The target is the Clp protease adaptor ClpS from an Acidobacteriota bacterium: MTQTITRKEREDRSLEEKAPLFNVVLLNDDDHSYDYVIEMLQKIFCFSWQQAYDHAVEVDFTGRTILITCGLEEAQFARDQVHSYGVDHRIPHCRGSMSAIIEPAEPSAS

The starting binder is a nanobody: QVQLVESGGGSVQPGGSLRLSCVVSGYTFSNLRVGWFRQVPGKGLEWVSGIFPSSGNTYYADSVKGRFTISQDNAKNTVYLQMNSLKPEDTAMYYCAAKPSDDYILSRYYYWGKGTQVTVSS

Predicted structure:
């Protein structure tokens, strides 16, 4: 009942290419409060309060923050969740969600 | 009106040093967050470093950490960027930018200087 796995099948498994990774990046704007960002990031990404706060500070300081690095389909889903989160009701001029983009992640360097 | 004036750019060889200055006027200096950005022609702006005048806390992009030092002189309303161990990839137009400090609402950098060119080549 024992079946011999061919050399080609073992070689094919070892030759699988690594899937490319992508960064989901939150972009700054003038329309959202710290509380909104913290709440959104905790809900979408299950971040702790401190992780979410650190991201809020970074996006405010630098204009952007990398939220997660993942495969393309997961990145697209996360970006879409950011875009669907809704308005910040604390900010009267807010017209919608914050913006996120997807960019290729740099390969792991050693 | 808020004005930011950069200076100190120039040409240096790899491994050289430059110090950029950003003189701020028209706003209470301690109420601003000031940062340095850079841009290679045809590419987007890259944040380089920032300082919060009220706390004195400093922040750096990973690409410059350990080589660049941001500092301030409150008496002169000036922010400095000391750039050491310069590499060809540091070649860019360098801008200082500022925004009012606010712990409640996120905001973009609203005030921008005209930039100063840094060129690193052999």
């Amino acid at each position: 009942m024992t079946q011999t796995i061919t050399r080609k099948e073992r070689e094919d498994r070892s030759l699988e290419e690594k899937a490319p990774l992508f960064n989901v990046v939150l972009l700054n704007d003038d329309d959202h409060s710290y509380d909104y960002v913290i709440e959104m990031l905790q809900k979408i990404f299950c971040f702790s309060w401190q992780q979410a706060y650190d991201h809020a500070v970074e996006v405010d300081f630098t204009g952007r923050t990398i939220l997660i690095t993942c495969g393309l389909e997961e990145a697209q889903f996360a970006r879409d969740q950011v875009h669907s989160y809704g308005v910040d009701h604390r900010i009267p001029h807010c017209r919608g969600s914050m913006s996120a983009i997807i960019e290729p992640a740099e390969p792991s360097a050693s | 009106q808020v004005q930011l004036v950069e200076s100190g750019g120039g040409s240096v060889q790899p491994g050289g040093s430059l110090r950029l200055s950003c003189v701020v006027s028209g706003y209470t200096f301690s109420n601003l967050r000031v940062g340095w950005f850079r841009q290679v022609p045809g590419k987007g702006l890259e944040w380089v470093s920032g300082i919060f005048p009220s706390s004195g806390n400093t922040y750096y992009a990973d690409s410059v950490k350990g080589r660049f030092t941001i500092s301030q002189d409150n008496a002169k309303n000036t922010v400095y960027l000391q750039m050491n161990s310069l590499k060809p990839e540091d070649t860019a137009m360098y801008y200082c930018a500022a925004k009012p400090s606010d712990d409640y609402i996120l905001s973009r950098y609203y005030y921008w200087g005209k930039g100063t060119q840094v060129t690193v080549s052999s």

Numbering runs sequentially along each chain, with no antibody scheme. The site on ClpS combines a loop (Asn28, Asp29, Asp30, His32, Ser33) with helical residues (Tyr34, Val37, Asp60, Phe61, Thr62). The binder's CDR3 runs along the loop and reaches Asp60, while its CDR2 and framework meet Phe61 and Thr62. All structures and changes in binding here are computed, and none is measured. Each step edits the best binder so far, called the parent.

The first step is Y104W/L106K, in CDR3. Tyr104 hydrogen-bonds backbone to backbone with the target's Tyr34. Leu106 does likewise with the target's His32 and packs against its Ser33, Tyr34, Val37 and Asp60. The binder bearing these edits is predicted to fall far short of the parent, and has no reliable pose. Burying lysine's charge in a leucine's place is probably costly, though the tryptophan may contribute.

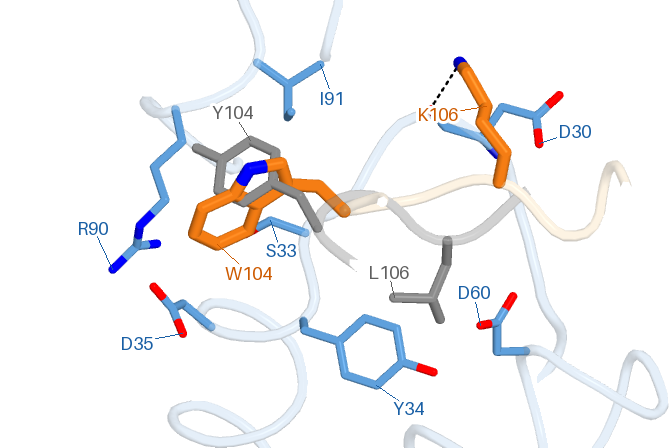
L106K and Y104W near the target's Ser33, Tyr34 and Asp60, with old side chains gray, new ones orange and target residues blue. Here and below, any dashes link polar atoms that lie close in one sampled model; the text goes by what most predictions agree on, which may be fewer bonds.

Next comes R33P/D103E/L106E. In CDR1, Arg33 forms a salt bridge with the target's Asp60; in CDR3, Asp103 grazes its Tyr34 and Leu106 lies against its Val37. Relative to the parent, these edits make the predicted interaction far weaker. The binder cannot be placed with confidence. Glutamate at 106 would face the like charge of Asp60, and proline could distort CDR1.

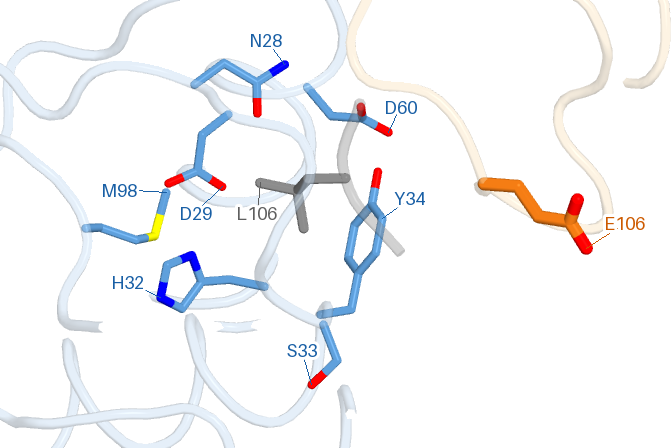
L106E overlaid on the parent's pose, near the target's His32, Tyr34 and Asp60.

R33W/L106F puts aromatic rings in place of the arginine paired with the target's Asp60 and the leucine beside its Tyr34. With both present, the binder's hold is expected to loosen greatly. No dependable pose emerges. Phenylalanine keeps 106 hydrophobic, so bulk at either position is a possible cause.

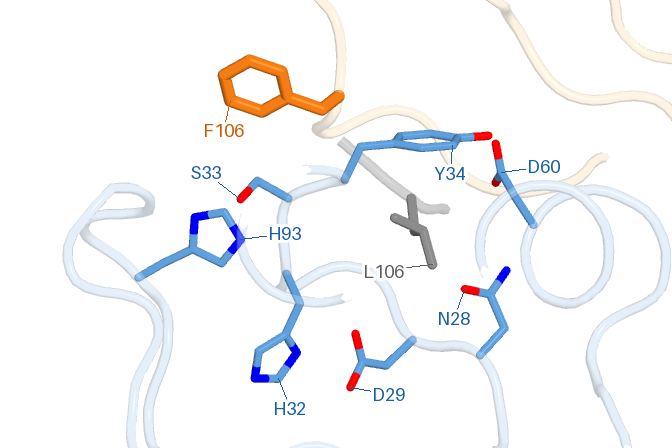
L106F overlaid on the parent's pose, near the target's Asp29, His32 and Tyr34.

F52L/D103P changes Phe52 in CDR2, which rests on the target's Phe61, and Asp103, at the edge of its Tyr34. This binder is predicted to outperform the parent and becomes the new one. Both new residues keep the old contacts. The binder's Ile105 shifts from the target's Ile91 to Ser33, and its Tyr110 now reaches the target's Asp30. Proline may stiffen CDR3 while removing a negative charge near an acidic site, but the two edits cannot be judged separately.

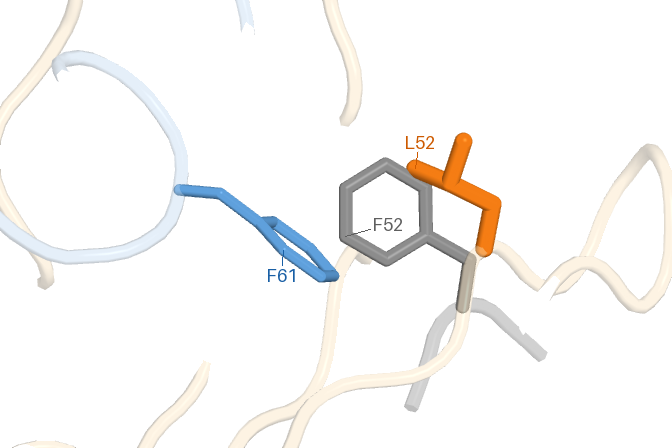
F52L beside the target's Phe61.

In R33L/L106R/S107T, the edits fall on Arg33, which touches the target's Asp60 and Phe61, on Leu106 against its Val37, and on Ser107, whose backbone hydrogen-bonds to its Asn28, Asp29 and Asp60. The computed interaction is far weaker than the parent's, with no trustworthy pose. Arginine may be too long and polar for 106, even with aspartates nearby.

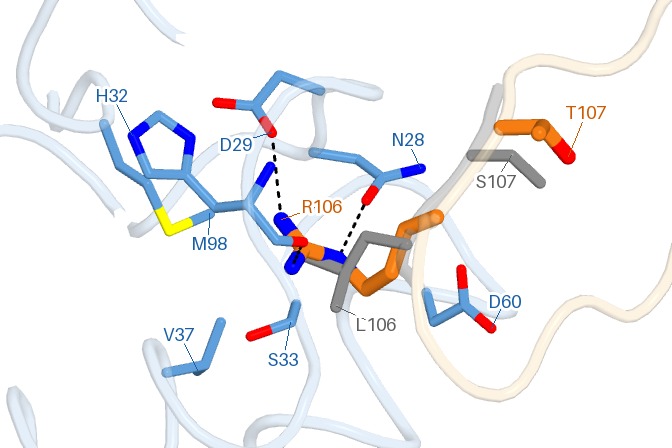
L106R and S107T near the target's Asn28, Asp29, Val37 and Asp60.

I105T/L106I alters Ile105, which lies on the target's Ser33, and Leu106, against its Tyr34, Val37 and Asp60. Given these edits, the modelled hold loosens. Thr105 stays on Ser33, and Ile106 additionally packs on the target's Asp29, His32 and Met98, but the binder's Tyr110 loses the target's Asp30. That loss might matter, though the contacts give no clear explanation.

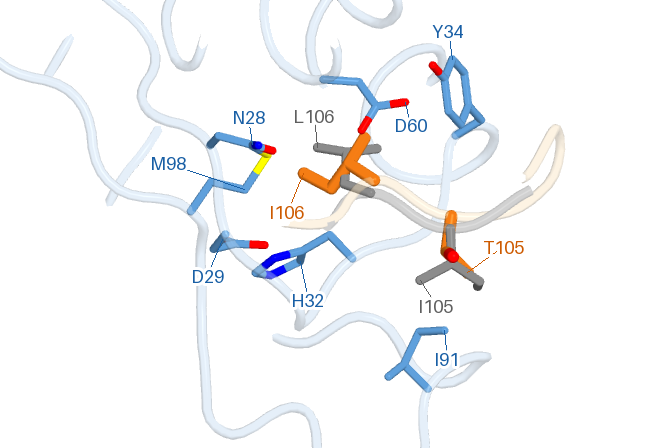
L106I and I105T near the target's Asp29, His32, Tyr34 and Met98.

Y109D/Y110V replaces two CDR3 tyrosines. Tyr109 packs on the target's Phe61 and hydrogen-bonds to its backbone, while Tyr110 packs on and hydrogen-bonds to its Asp30. The variant is predicted to do far worse than the parent. Asp109 makes no lasting contact, Val110 only brushes Phe61, and the binder shifts, bringing its framework Trp47 from the target's Thr62 to Asp54 and Val57. The tyrosines probably help fix the binder's orientation.

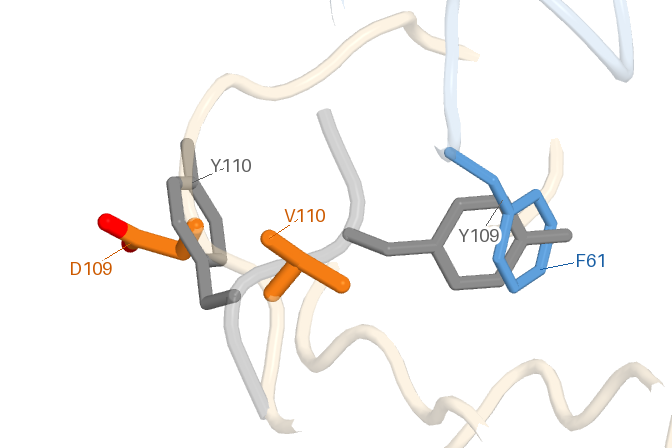
Y110V and Y109D near the target's Phe61, with the parent overlaid on the new pose.

Y59N/S107L/Y109F changes Tyr59 in CDR2 and Tyr109, both on the target's Phe61, along with Ser107, bonded through its backbone to the target's Asn28, Asp29 and Asp60. These edits make the predicted interaction much weaker than the parent's. Asn59 and Phe109 still touch Phe61, but Phe109 has no hydroxyl to bond to its backbone, and Leu107 keeps only the bond to Asn28. The lost hydrogen bonds are a likely cause.

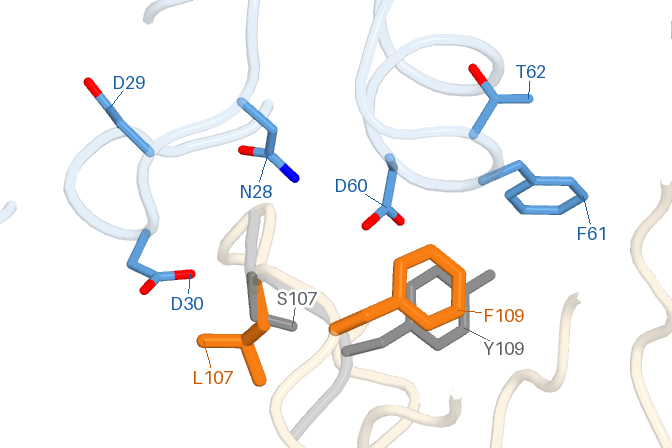
S107L and Y109F near the target's Asn28, Asp60, Phe61 and Thr62.

R33I/Y59G/R108T removes Arg33's salt bridge to the target's Asp60, Tyr59's ring from its Phe61, and the salt bridge between Arg108 in CDR3 and its Asp30. With these edits, the hold is expected to tighten, and the variant becomes the parent. Ile33 packs on Phe61, while Gly59 leaves the interface. Thr108 keeps the packing on the target's Asp29 and Asp30 and the backbone bond to Asp30, and adds a side-chain hydrogen bond there. Exposed salt bridges often contribute little, so shorter, less flexible side chains may serve better, although no edit is isolated.

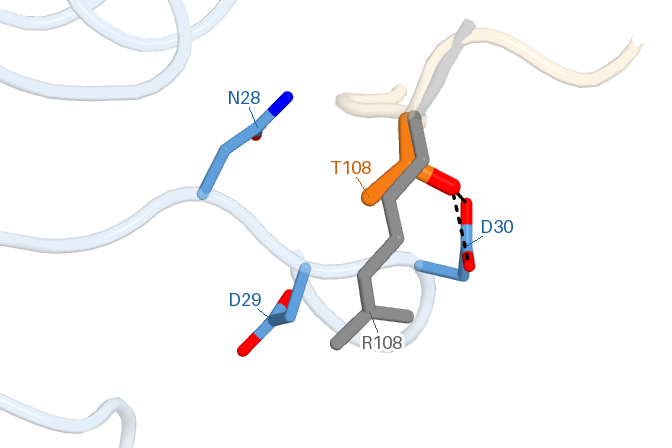
R108T beside the target's Asn28, Asp29 and Asp30.

L106T/Y109S shrinks the leucine against the target's Tyr34 and Val37 and the tyrosine on its Phe61. The resulting binder is predicted to trail the parent badly, and its placement is uncertain. Small polar side chains probably leave both hydrophobic patches poorly covered.

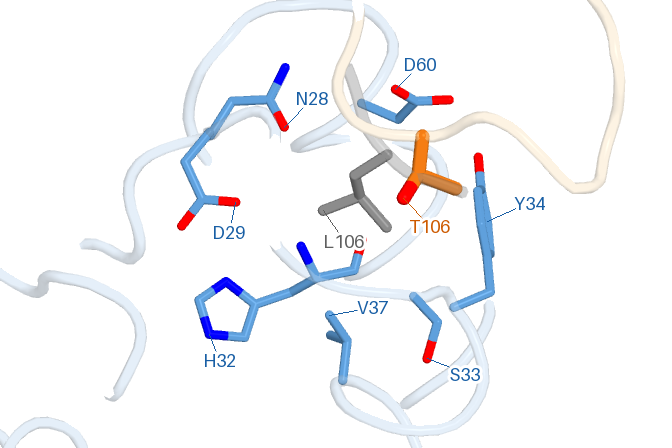
L106T overlaid on the parent's pose, near the target's His32, Tyr34 and Val37.

I105S/T108G trims Ile105, on the target's Ser33, and Thr108, hydrogen-bonded to its Asp30. Relative to the parent, the computed interaction is far weaker, without a credible pose. Both edits remove packing surface, and glycine may also leave CDR3 too mobile.

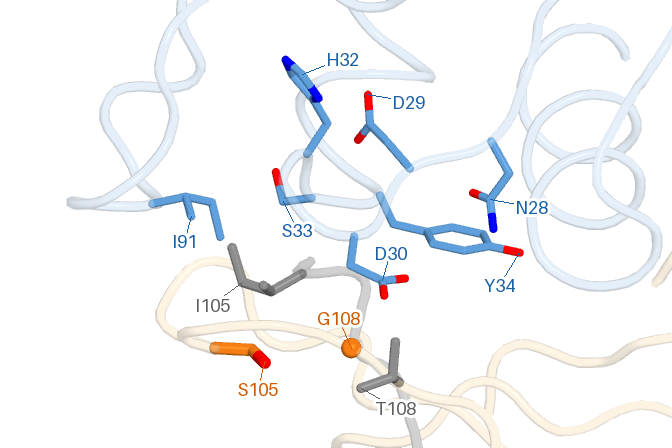
T108G and I105S near the target's Asp29, Asp30 and Ser33.

K99Y/I105H/L106H involves Lys99 in CDR3, which forms a salt bridge with the target's Asp60 and hydrogen-bonds to its backbone, plus Ile105 and Leu106, which cover its Ser33 and Tyr34 respectively. With these in place, the predicted hold loosens sharply and the pose becomes unreliable. Losing the charge partner of Asp60 and putting a polar ring at 106 could each be responsible.

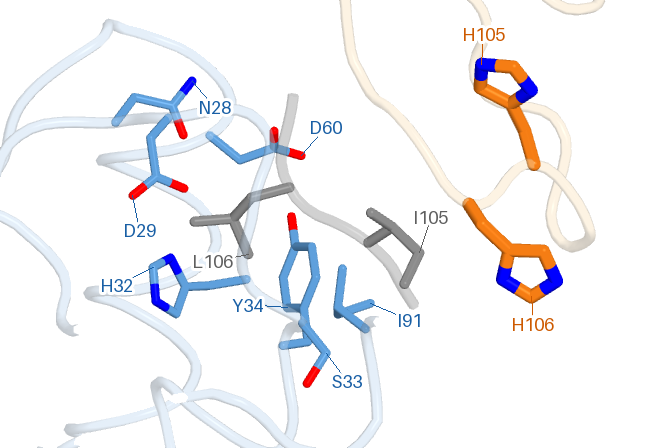
L106H and I105H overlaid on the parent's pose, near the target's Ser33, Tyr34 and Asp60.

I105T/L106I returns, now on the parent carrying R33I/Y59G/R108T. Ile105 still touches the target's Ser33, and Leu106 its His32, Ser33, Tyr34, Val37 and Asp60. This time the variant is predicted to outperform the parent, and replaces it. As before, Thr105 rests on Ser33, Ile106 reaches the target's Asp29 and Met98, and the binder's Tyr110 lets go of the target's Asp30. Such similar contacts do not explain the reversal. Perhaps Thr108's hydrogen bond to Asp30 makes Tyr110 less important; an edit's value can depend on the rest of the binder.

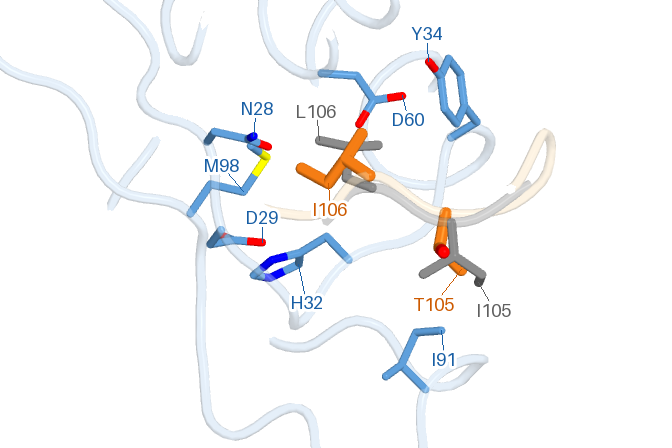
L106I and I105T near the target's Asp29, Tyr34, Asp60 and Met98.

I106F/S107G/T108S changes Ile106, nestled among the target's Tyr34, Val37 and Met98, Ser107, bonded to its Asn28 and Asp60, and Thr108, on its Asp30. The modelled interaction is far weaker than the parent's, with no convincing pose. Phenylalanine may overfill the space while its smaller neighbors slacken the loop.

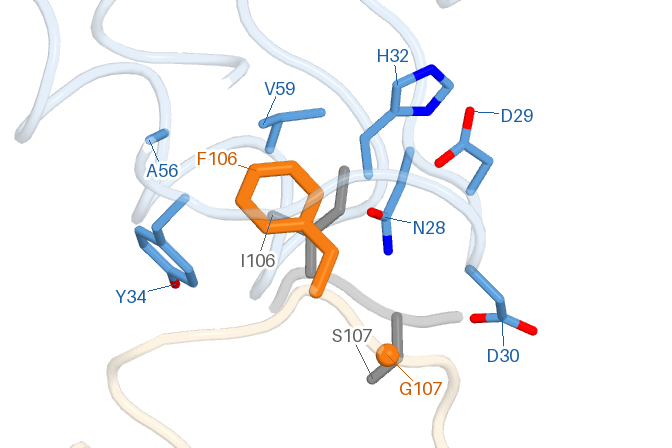
I106F and S107G near the target's Asn28, His32, Tyr34 and Val59.

P103L/S107G replaces Pro103, which skims the target's Tyr34, and Ser107, whose backbone meets its Asn28 and Asp60. With this pair, the hold is expected to loosen greatly, and no firm pose is found. Glycine could in principle make the same backbone bonds, so added flexibility from both edits is a plausible reason.

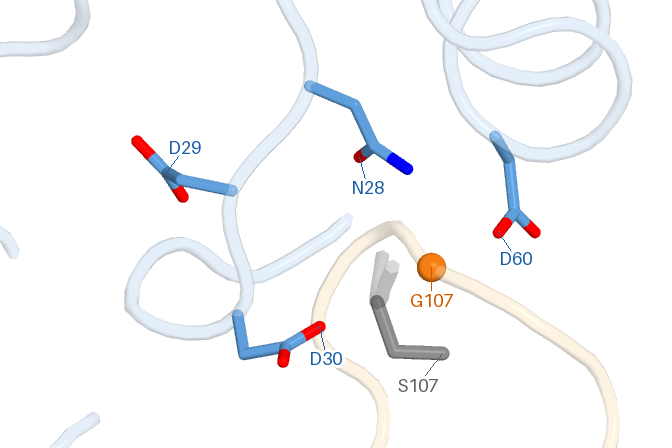
S107G near the target's Asn28, Asp29 and Asp60.

P103W/T105L/T108Y enlarges Pro103 by the target's Tyr34, Thr105 on its Ser33, and Thr108 on its Asn28, Asp29 and Asp30. This binder is predicted to rank far below the parent and lacks a dependable pose. Since isoleucine is accepted at 105, the large rings are likelier suspects than the leucine.

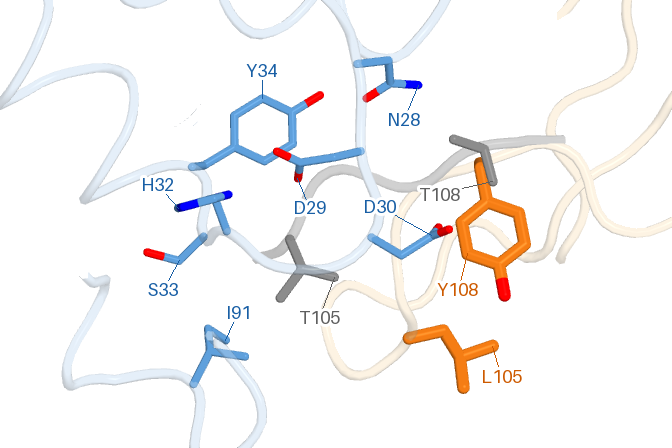
T108Y and T105L overlaid on the parent's pose, near the target's Asp29, Asp30 and Ser33.

P103F/T105P/I106D alters Pro103 and Thr105, at the target's Tyr34 and Ser33, and Ile106, packed between its Asp29 and Asp60. Compared with the parent, the predicted interaction is much weaker and the pose is unresolved. Aspartate would be buried among like charges, and proline at 105 may bend the backbone out of position.

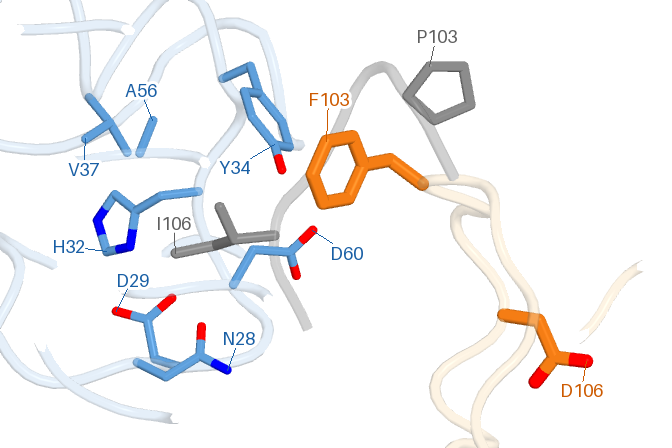
I106D and P103F overlaid on the parent's pose, near the target's Asp29, Tyr34 and Asp60.

I33F/L52F/T108R changes Ile33 on the target's Phe61, Leu52, which no longer touches the target consistently, and Thr108 on its Asn28, Asp29 and Asp30. With these edits, the computed hold loosens greatly. Both phenylalanines pack on Phe61, and Arg108 restores the salt bridge to Asp30 but gives up threonine's side-chain hydrogen bond and the contact with Asn28. The rings may crowd each other, though the contacts alone do not account for so large a drop.

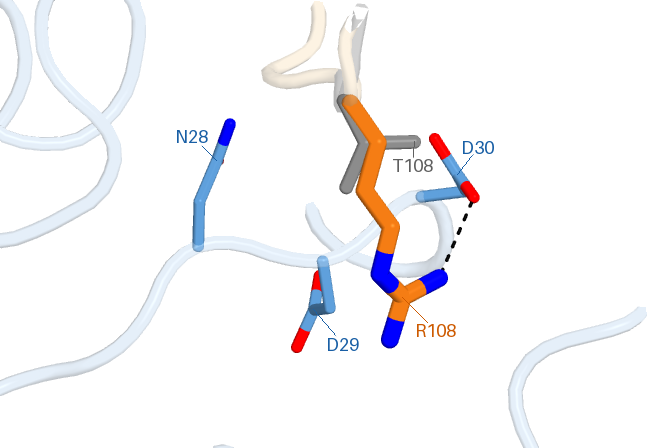
T108R beside the target's Asn28, Asp29 and Asp30.

The best design carries R33I/F52L/Y59G/D103P/I105T/L106I/R108T. It has a confidently modelled interface and is predicted to bind far better than the start. Its sequence is: QVQLVESGGGSVQPGGSLRLSCVVSGYTFSNLIVGWFRQVPGKGLEWVSGILPSSGNTGYADSVKGRFTISQDNAKNTVYLQMNSLKPEDTAMYYCAAKPSDPYTISTYYYWGKGTQVTVSS

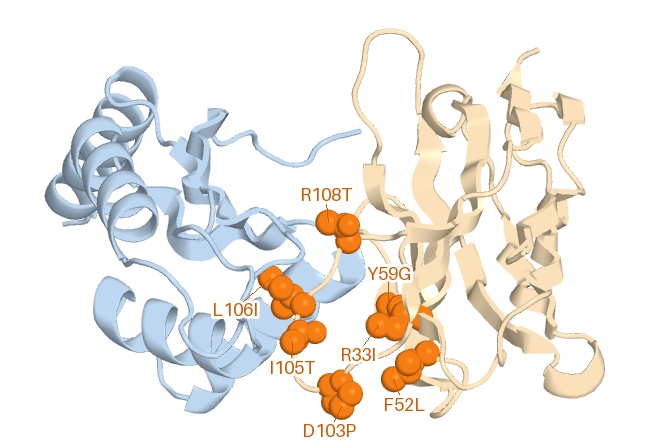
The final complex, with the target pale blue, the binder pale orange and side chains that differ from the start as orange spheres.

For this target, the predictions favor a CDR3 whose backbone at 104 and 106 to 108 hydrogen-bonds along the site, with a mid-sized aliphatic side chain, leucine or isoleucine, at 106 against the target's Tyr34 and Val37. Around it, they favor proline at 103, threonine or isoleucine at 105, serine at 107, and threonine at 108 facing the target's Asp30. The binder's Lys99 pairs with the target's Asp60, its Ile33 and Tyr109 cover the target's Phe61, and its Trp47 lies on the target's Thr62. Acidic as the site is, the best design needs neither starting arginine at 33 or 108.

The predictions disfavor charged, polar or aromatic residues at 106, glycine at 107 or 108, rings at 33, and losing the tyrosine at 109. Every step combines edits, so these preferences are inferences from groups of changes.